# An antibody Fv against a molybdenum cofactor cytidylyltransferase

The surface covered by this antibody combined loops near the target's N-terminus with a short helix rich in glutamate and glutamine. The target was the molybdenum cofactor cytidylyltransferase of an unclassified Arenibacter, possibly one domain of it. Every structure and outcome here came from a prediction model, and no binding was measured.

Target sequence: MPKDLHVAILIMAAGTSSRMKAIKQLLPWGDSTLMGNALNNARYSKATKVLTVLGAYQEEIQQATDFRHCETIYNPDWKMGLGNSIACGTKHLLGQDQVYGGIMVMLTDQPLIDDQYLNTLIDNFSNSQHSIVATKYVDRVGVPAIFGKIHFKALMELNSDHGAREIIKTHPNDVMGIAADGKELDIDTLEEYERVKKSNQ

Starting Fv: VH: QVQLKQSGPGLVQPSQSLSITCTVSGFSLTDKVVHWVRQSPGKGLEWLGVILEDGEKYYNTPFTSRLSINKDNSKSQVFFKMNSLQSNDTAIYYCARPLFTAFSPFAYWGQGTLVTVSA VL: DILLTQSPVILSVSPGERVSFSCRASQSIFPPLHWYQQRTNGSPRLLIKYASKLQSGIPSRFSGSGSGTDFTLSINSVESEDIADYYCQQQSSSPATFGAGTKLELK

Backbone model:
């Protein structure tokens, strides 16, 4: 019998955005920002916990964002890269009394990812034998992705600029890929941001 | 106490260069950045450029060919140089430190340096 | 570049009156919209950050509001020391840009 699972979401917002010459997390999106959009989608998903990991722009993001309904932490070692920030957030979640069956890692720079898609990942994770449910890209799988308990130690031990992709690569038989139908599109440049904003408006 | 002190006022002949030194105290240039902003009668407040903590530089597009910003972390000094001045470059030039990072509002300002380019 | 249009150019008021300053952006920029005060012969002074957050040391008679493209700075009871020019500034997109300002003067 499948067991009831508590899934926590880590929203990764600790990195710099040097190529954009702006704080990517605070770029406008609809009536909000990329950060606020990610928060809203995570908040209204089936996840039982949402934690945002802050870093390079901690103060600016805190000043500009309504976090009254979402816990935040600051990773002082954010310069060590995305993996270190995932480890920081994972350690914080696992230090709490709530027991989680899975941890979802998501970013702020994929603004087309909505609560409906996050729920598809959670439902597939709950109903599947796979220990990882990840988003399918053209040539790989990646975030948003849910990691089961057997991977929590590996998440806590990440300490490089590589994300959770190494865990996915070393467990190919444990990964279920989910098609996002273009929602996985990420923003790395101002030109990409403007193009995605126009096409979605 | 955060302070930014600028070198004094200047009269500059057309086509000559402008140099201003911003000496900072109360913070380290390895931790915080300094921006340059000018205020002119014709265009008001204009952002000119910034030197980041790691020494990377960003200049506003109209100024890229004639602007040079450098710093000396050990002396707590930021150096502003602009070449080929014209009469419409007459302005008050400010150095300013943002509140947190390069992308926050400008909380601390130098006293300003009045630069007059003679006609 | 993002254009910020401030209106009116000049506000003339009596002491104790409530005043509002308008800033309109050429595209959505909430939340990195900031307000500065500049007194005669002074440097700009940060008043309001992120549209509505009061900077430390600024009197509570100042407030900010707005989102998207329309922003307002308000003084609920003008004092003589508030005679200054007021500027909005955006940092949503590089380069940072400023409005042309609104002058506050006493009648």
């Amino acid at each position: 019998m499948p067991k009831d699972l508590h899934v926590a979401i880590l929203i990764m917002a600790a990195g710099t955005s040097s190529r954009m010459k702006a704080i990517k997390q605070l770029l406008p999106w609809g009536d909000s920002t990329l950060m606020g959009n990610a928060l809203n989608n995570a908040r209204y998903s089936k996840a039982t916990k949402v934690l945002t990991v802050l870093g390079a722009y901690q103060e600016e993001i805190q000043q500009a964002t309504d976090f009254r309904h979402c816990e935040t932490i600051y990773n002082p070692d954010w310069k060590m890269g995305l993996g270190n920030s995932i480890a920081c957030g994972t350690k914080h979640l696992l230090g709490q009394d709530q027991v989680y069956g899975g941890i979802m890692v998501m970013l702020t720079d994929q603004p087309l990812i909505d609560d409906q898609y996050l729920n598809t990942l959670i439902d597939n994770f709950s109903n599947s034998q796979h220990s990882i449910v990840a988003t399918k890209y053209v040539d790989r799988v990646g975030v948003p992705a849910i990691f089961g308990k057997i991977h929590f130690k590996a998440l806590m031990e990440l300490n490089s600029d590589h994300g959770a992709r190494e865990i996915i690569k070393t467990h190919p038989n444990d990964v279920m890929g989910i098609a996002a139908d273009g929602k996985e599109l990420d923003i790395d440049t101002l030109e990409e941001y403007e193009r995605v904003k126009k096409s979605n408006q | 106490q955060v302070q930014l002190k600028q070198s004094g006022p200047g009269l500059v002949q057309p086509s000559q260069s402008l140099s201003i030194t911003c000496t900072v105290s109360g913070f380290s240039l390895t931790d915080k950045v300094v921006h340059w902003v000018r205020q002119s009668p014709g265009k008001g407040l204009e952002w000119l450029g910034v030197i980041l903590e790691d020494g990377e530089k960003y200049y506003n597009t109209p100024f890229t060919s004639r602007l040079s910003i450098n710093k000396d972390n050990s002396k707590s000094q930021v150096f502003f140089k602009m070449n080929s001045l014209q009469s419409n470059d007459t302005a008050i030039y400010y150095c300013a430190r943002p509140l947190f990072t390069a992308f926050s509002p400008f909380a601390y300002w130098g006293q300003g340096t009045l630069v007059t380019v003679s006609a | 570049d993002i254009l910020l249009t401030q209106s009116p150019v000049i506000l003339s008021v009596s002491p104790g009156e409530r005043v509002s300053f308008s800033c309109r952006a050429s595209q959505s920029i909430f939340p990195p919209l900031h307000w500065y005060q500049q007194r005669t012969n002074g440097s700009p002074r940060l008043l309001i950050k992120y549209a509505s957050k009061l900077q430390s040391g600024i009197p509570s008679r100042f407030s900010g509001s707005g989102s998207g493209t329309d922003f307002t700075l308000s003084i609920n009871s003008v004092e003589s020391e508030d005679i200054a020019d007021y500027y909005c500034q955006q940092q949503s997109s590089s380069p940072a840009t400023f409005g042309a300002g609104t002058k506050l003067e006493l009648k």

Antibody residues are marked HC (heavy chain) or LC (light chain) and numbered sequentially along each chain. Unmarked residues belong to the target. Each round was compared with the baseline, the best design up to that point.

## CDR-H3 and the light-chain loops

Round 1 changed HC Phe103 to Arg and LC Ile29 to Leu. The phenylalanine had rested against Lys21, Ala22, Ile23 and Tyr57, while the isoleucine only grazed Pro28. The result was a large predicted loss, with no reliable placement of the antibody. A positive charge may have suited this largely nonpolar patch poorly, though the two replacements were not separated.

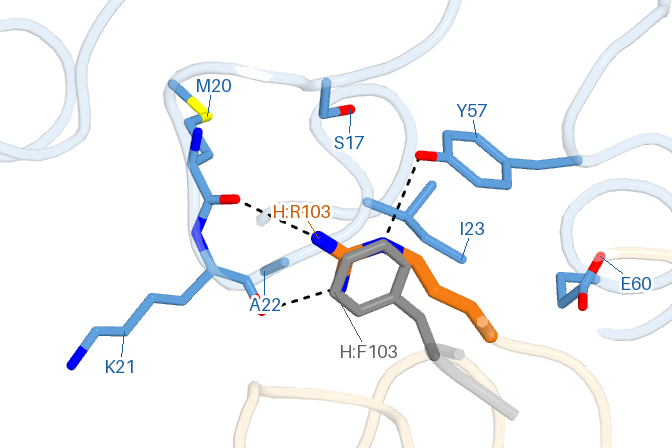
HC Phe103 to Arg near Lys21, Ala22, Ile23 and Tyr57, with the old side chain gray, the new one orange and target residues blue. Throughout, dashed lines are the polar contacts of just the one model drawn; the text counts only contacts that most of the models share.

Round 2 replaced LC Pro31, which touched Thr33 and Ala64, and LC Ser94, which touched Lys21, each with Ile. A predicted gain made this pair the new baseline. LC Ile31 kept only Ala64, while neighboring LC Phe30 now lay against Asp31, Ser32 and Thr33. LC Ile94 stayed against Lys21 and formed a backbone-to-backbone hydrogen bond with it. HC Phe100 lost Gln63, and LC Tyr50 lost Ala64. Removing the proline may have let CDR-L1 settle differently, but either replacement could have driven the gain.

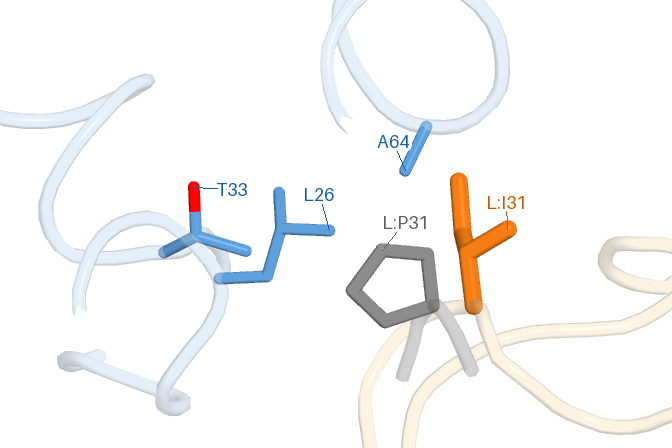
LC Pro31 to Ile, with Leu26, Thr33 and Ala64.

## The heavy-chain loops and their neighbors

Round 3 took HC Tyr58 to Phe and LC Ser28 to Leu. The tyrosine had touched Lys21 and hydrogen-bonded to the Ser18 backbone, and the serine had brushed Pro28. The prediction was essentially unchanged, and the baseline stayed. HC Phe58 kept Lys21 without the hydrogen bond, and LC Leu28 packed against Pro28. Either both differences mattered little or they canceled.

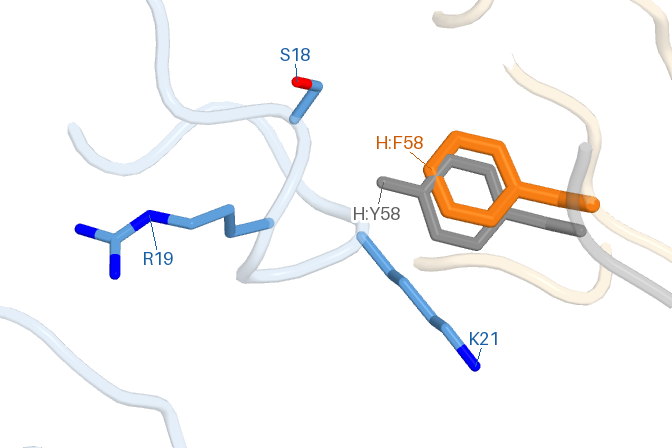
HC Tyr58 to Phe, with Ser18, Arg19 and Lys21.

Round 4 combined HC Glu56 to Gly, at the edge of Ser18, with HC Ser104 to Asp, where the serine hydrogen-bonded to Glu60. A large predicted loss followed, and the complex had no dependable arrangement. Aspartate would put one carboxylate beside another, a plausible source of repulsion, although glycine might also have loosened CDR-H2.

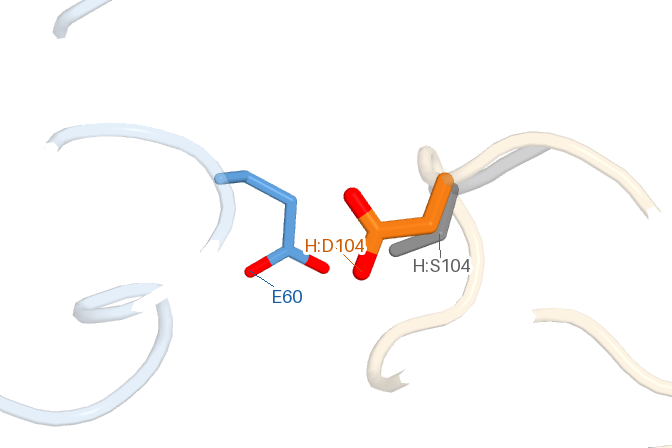
HC Ser104 to Asp beside Glu60, with the variant laid onto the earlier design's pose.

Round 5 changed HC Phe100 to His and HC Phe103 to Glu. The first ring had covered Glu59 and Glu60, and the second now reached Ser18 as well as Lys21, Ala22, Ile23 and Tyr57. The predicted loss was large, and the model could not place the antibody with confidence. Making both side chains more polar probably removed much of the loop's hydrophobic packing.

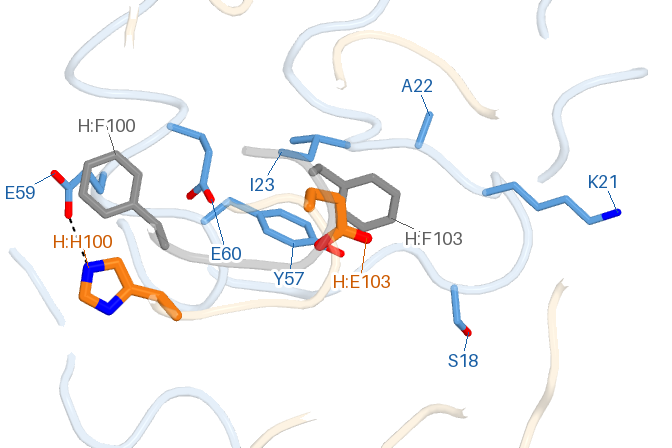
HC Phe100 to His and HC Phe103 to Glu, with Lys21, Ile23, Tyr57, Glu59 and Glu60.

Round 6 paired HC Leu52 to Thr, at a position without steady target contact, with HC Phe100 to Leu, over Glu59 and Glu60. This brought a large predicted loss and an uncertain pose. Leucine may have lacked the broad face needed to cover the glutamates' carbon stems, or HC Leu52 may have supported the loops from within.

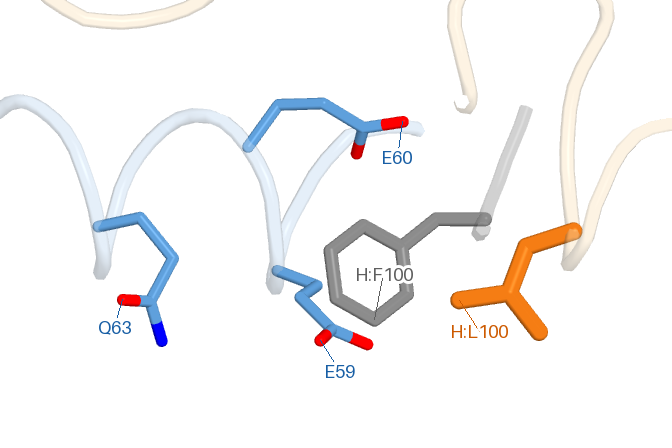
HC Phe100 to Leu, with Glu59, Glu60 and Gln63.

## Around Ile23, Pro28 and Tyr57

Round 7 changed HC Phe103 to Val on the Ile23 and Tyr57 patch, and LC Ser92 to Trp, where the serine had skimmed Ala22, Ile23 and Pro28. The pair gave a large predicted loss, with no convincing binding mode. Valine could have left a gap, while tryptophan could have crowded the space next door.

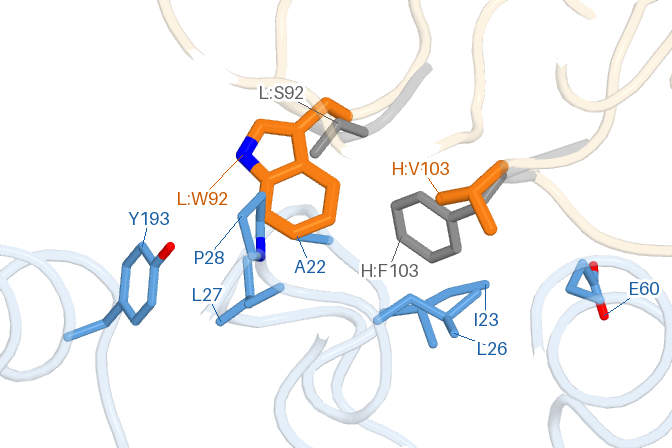
HC Phe103 to Val and LC Ser92 to Trp near Ala22, Ile23, Leu27 and Pro28, with the variant laid onto the earlier design's pose.

Round 8 tried HC Phe103 to Leu on the same patch, with LC Ser28 to Thr at the fringe of Pro28. The outcome was a large predicted loss. Yet HC Leu103 retained every neighbor except Ser18, and LC Thr28 leaned on Pro28. These contacts hardly explained so great a drop, although the repeated losses involving HC Phe103 suggested that the ring's shape mattered.

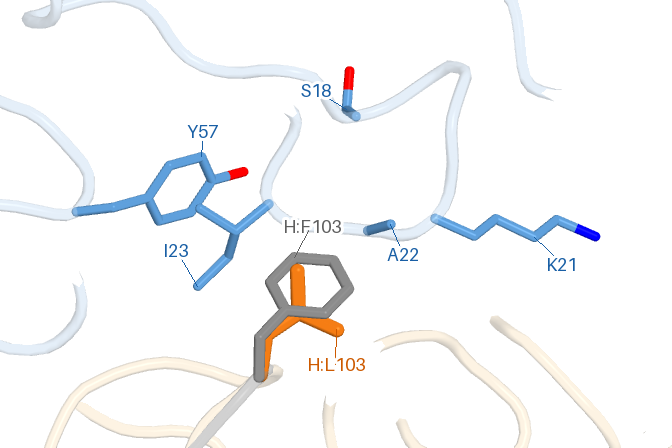
HC Phe103 to Leu, with Ser18, Lys21, Ala22, Ile23 and Tyr57.

Round 9 changed LC Phe30 to Arg, over Asp31, Ser32 and Thr33, and LC Ser92 to Ile, in light contact with Ala22, Ile23 and Pro28. The model returned a large predicted loss. LC Arg30 kept Asp31 and Ser32 but lost Thr33, and LC Ile92 met Pro28. The arginine formed no salt bridge with Asp31, so it may have given up a flat packing surface for little return. The branched isoleucine could also have contributed.

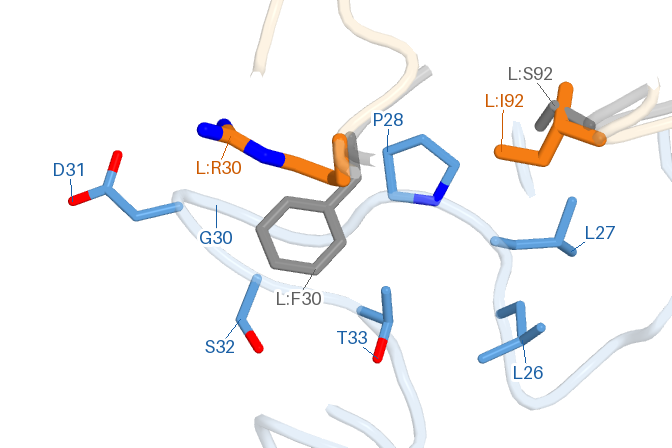
LC Phe30 to Arg and LC Ser92 to Ile, with Pro28, Asp31, Ser32 and Thr33.

Round 10 took HC Thr101 to Ile and LC Ser28 to Ala. The threonine had hydrogen-bonded to Glu60 through both backbone and side chain, while the serine scarcely reached Pro28. A large predicted loss resulted, leaving the antibody's position unresolved. Isoleucine has no hydroxyl, so the likelier cause was depriving Glu60 of a partner.

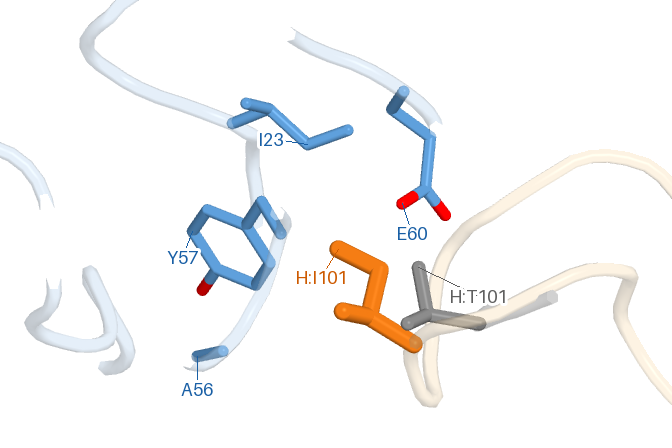
HC Thr101 to Ile, with Ile23, Ala56, Tyr57 and Glu60.

## The Glu59 helix, CDR-L3 and the Lys21 edge

Round 11 changed HC Phe100 to Trp, over Glu59 and Glu60, and LC Ser92 to Leu, at the margin of Ala22, Ile23 and Pro28. This produced a predicted gain, and both replacements entered the baseline. HC Trp100 extended to Gln63, LC Leu92 nestled against Leu27 and Pro28, and LC Tyr50 regained Ala64. The wider ring probably covered more helix while leucine filled a nonpolar space, but their shares were unknown.

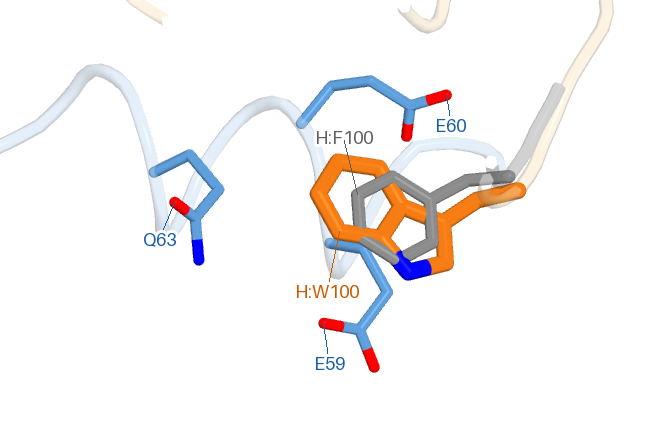
HC Phe100 to Trp, with Glu59, Glu60 and Gln63.

Round 12 combined HC Tyr58 to His with LC Ile94 to Ser. The tyrosine had engaged Ser18 and Lys21, and the isoleucine's backbone had bonded to that of Lys21. A predicted loss followed. HC His58 kept Lys21 but lost the Ser18 hydrogen bond, while LC Ser94 kept the backbone bond and touched Lys21. HC Phe103 also slipped off Ser18, and LC Lys53 stopped packing against Gln63, perhaps reflecting a small shift of the whole antibody.

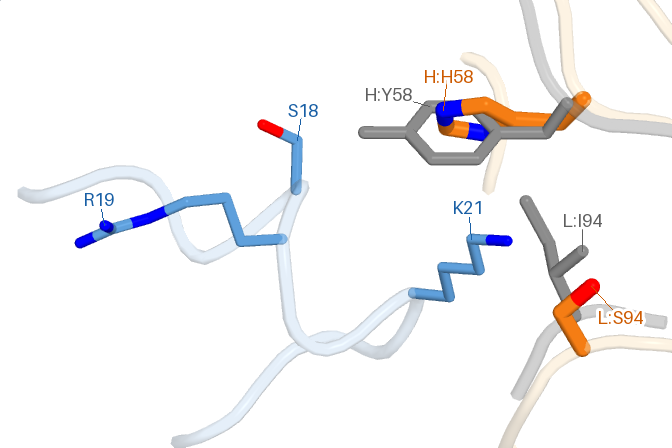
HC Tyr58 to His and LC Ile94 to Ser, with Ser18, Arg19 and Lys21.

Round 13 repeated HC Tyr58 to His, this time with LC Ser93 to Ile, where the serine had grazed Lys21 and Ala22. The prediction held level, and the baseline was kept. HC His58 again touched Lys21 without bonding to Ser18. LC Ile93 reached Leu190, and LC Leu92 exchanged Leu27 for Leu26. This suggested that the previous loss owed more to removing LC Ile94, unless LC Ile93 had compensated here.

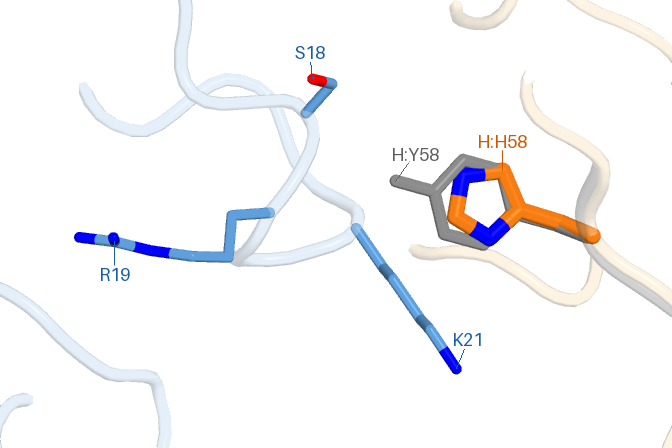
HC Tyr58 to His, with Ser18, Arg19 and Lys21.

Round 14 changed HC Trp100 to Val, over Glu59, Glu60 and Gln63, and HC Phe103 to Lys, on the Ile23 and Tyr57 patch. The predicted loss was large, and no trustworthy pose emerged. Both rings were gone, and the new charge near Lys21 may have added repulsion.

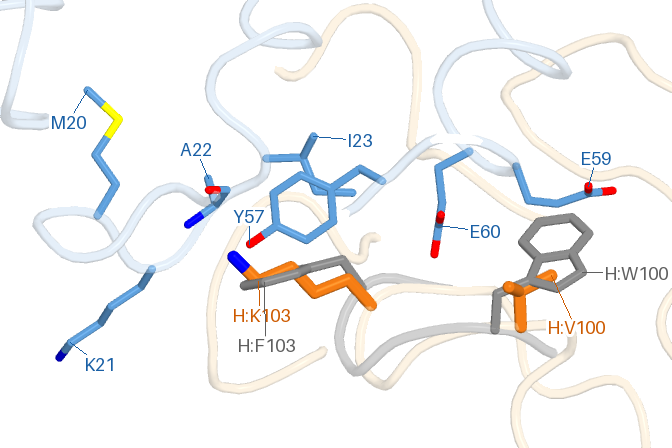
HC Trp100 to Val and HC Phe103 to Lys, with Lys21, Ile23, Tyr57, Glu59 and Glu60.

## The interface as a whole

The best design came from round 11 and carried HC Phe100 to Trp, LC Pro31 to Ile, LC Ser92 to Leu and LC Ser94 to Ile. It showed a large predicted gain over the start, with a confidently modeled interface.

Final Fv: VH: QVQLKQSGPGLVQPSQSLSITCTVSGFSLTDKVVHWVRQSPGKGLEWLGVILEDGEKYYNTPFTSRLSINKDNSKSQVFFKMNSLQSNDTAIYYCARPLWTAFSPFAYWGQGTLVTVSA VL: DILLTQSPVILSVSPGERVSFSCRASQSIFIPLHWYQQRTNGSPRLLIKYASKLQSGIPSRFSGSGSGTDFTLSINSVESEDIADYYCQQQLSIPATFGAGTKLELK

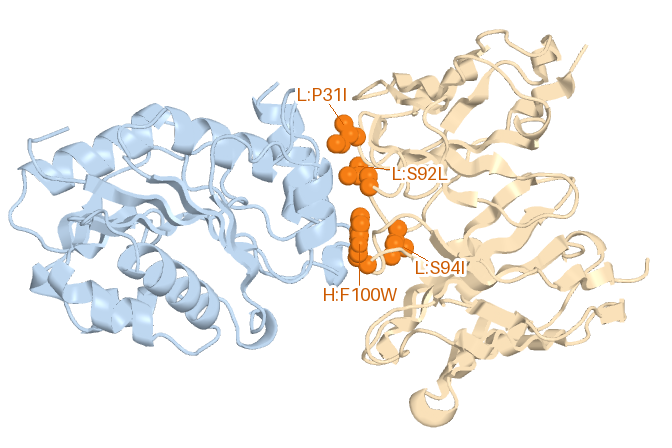
The final complex, with the target pale blue, the antibody pale orange and side chains that differ from the start as orange spheres.

Because replacements came in pairs, each preference remained an inference. The predictions favored an aromatic CDR-H3, with HC Phe103 against Lys21, Ala22, Ile23 and Tyr57, and HC Trp100 across Glu59, Glu60 and Gln63. Between them, the hydroxyls of HC Thr101 and HC Ser104 served Glu60.

On the light chain, they favored nonpolar side chains: LC Phe30 over Asp31 to Thr33, LC Ile31 at Ala64, LC Leu92 at Leu27 and Pro28, and LC Ile94 beside Lys21. LC Tyr50 and LC Lys53, never varied, completed the contact with the helix. HC Tyr58 appeared more tolerant of other rings.

The predictions argued against smaller or charged replacements for the CDR-H3 rings, an acid or a lost hydroxyl beside Glu60, and arginine in place of LC Phe30.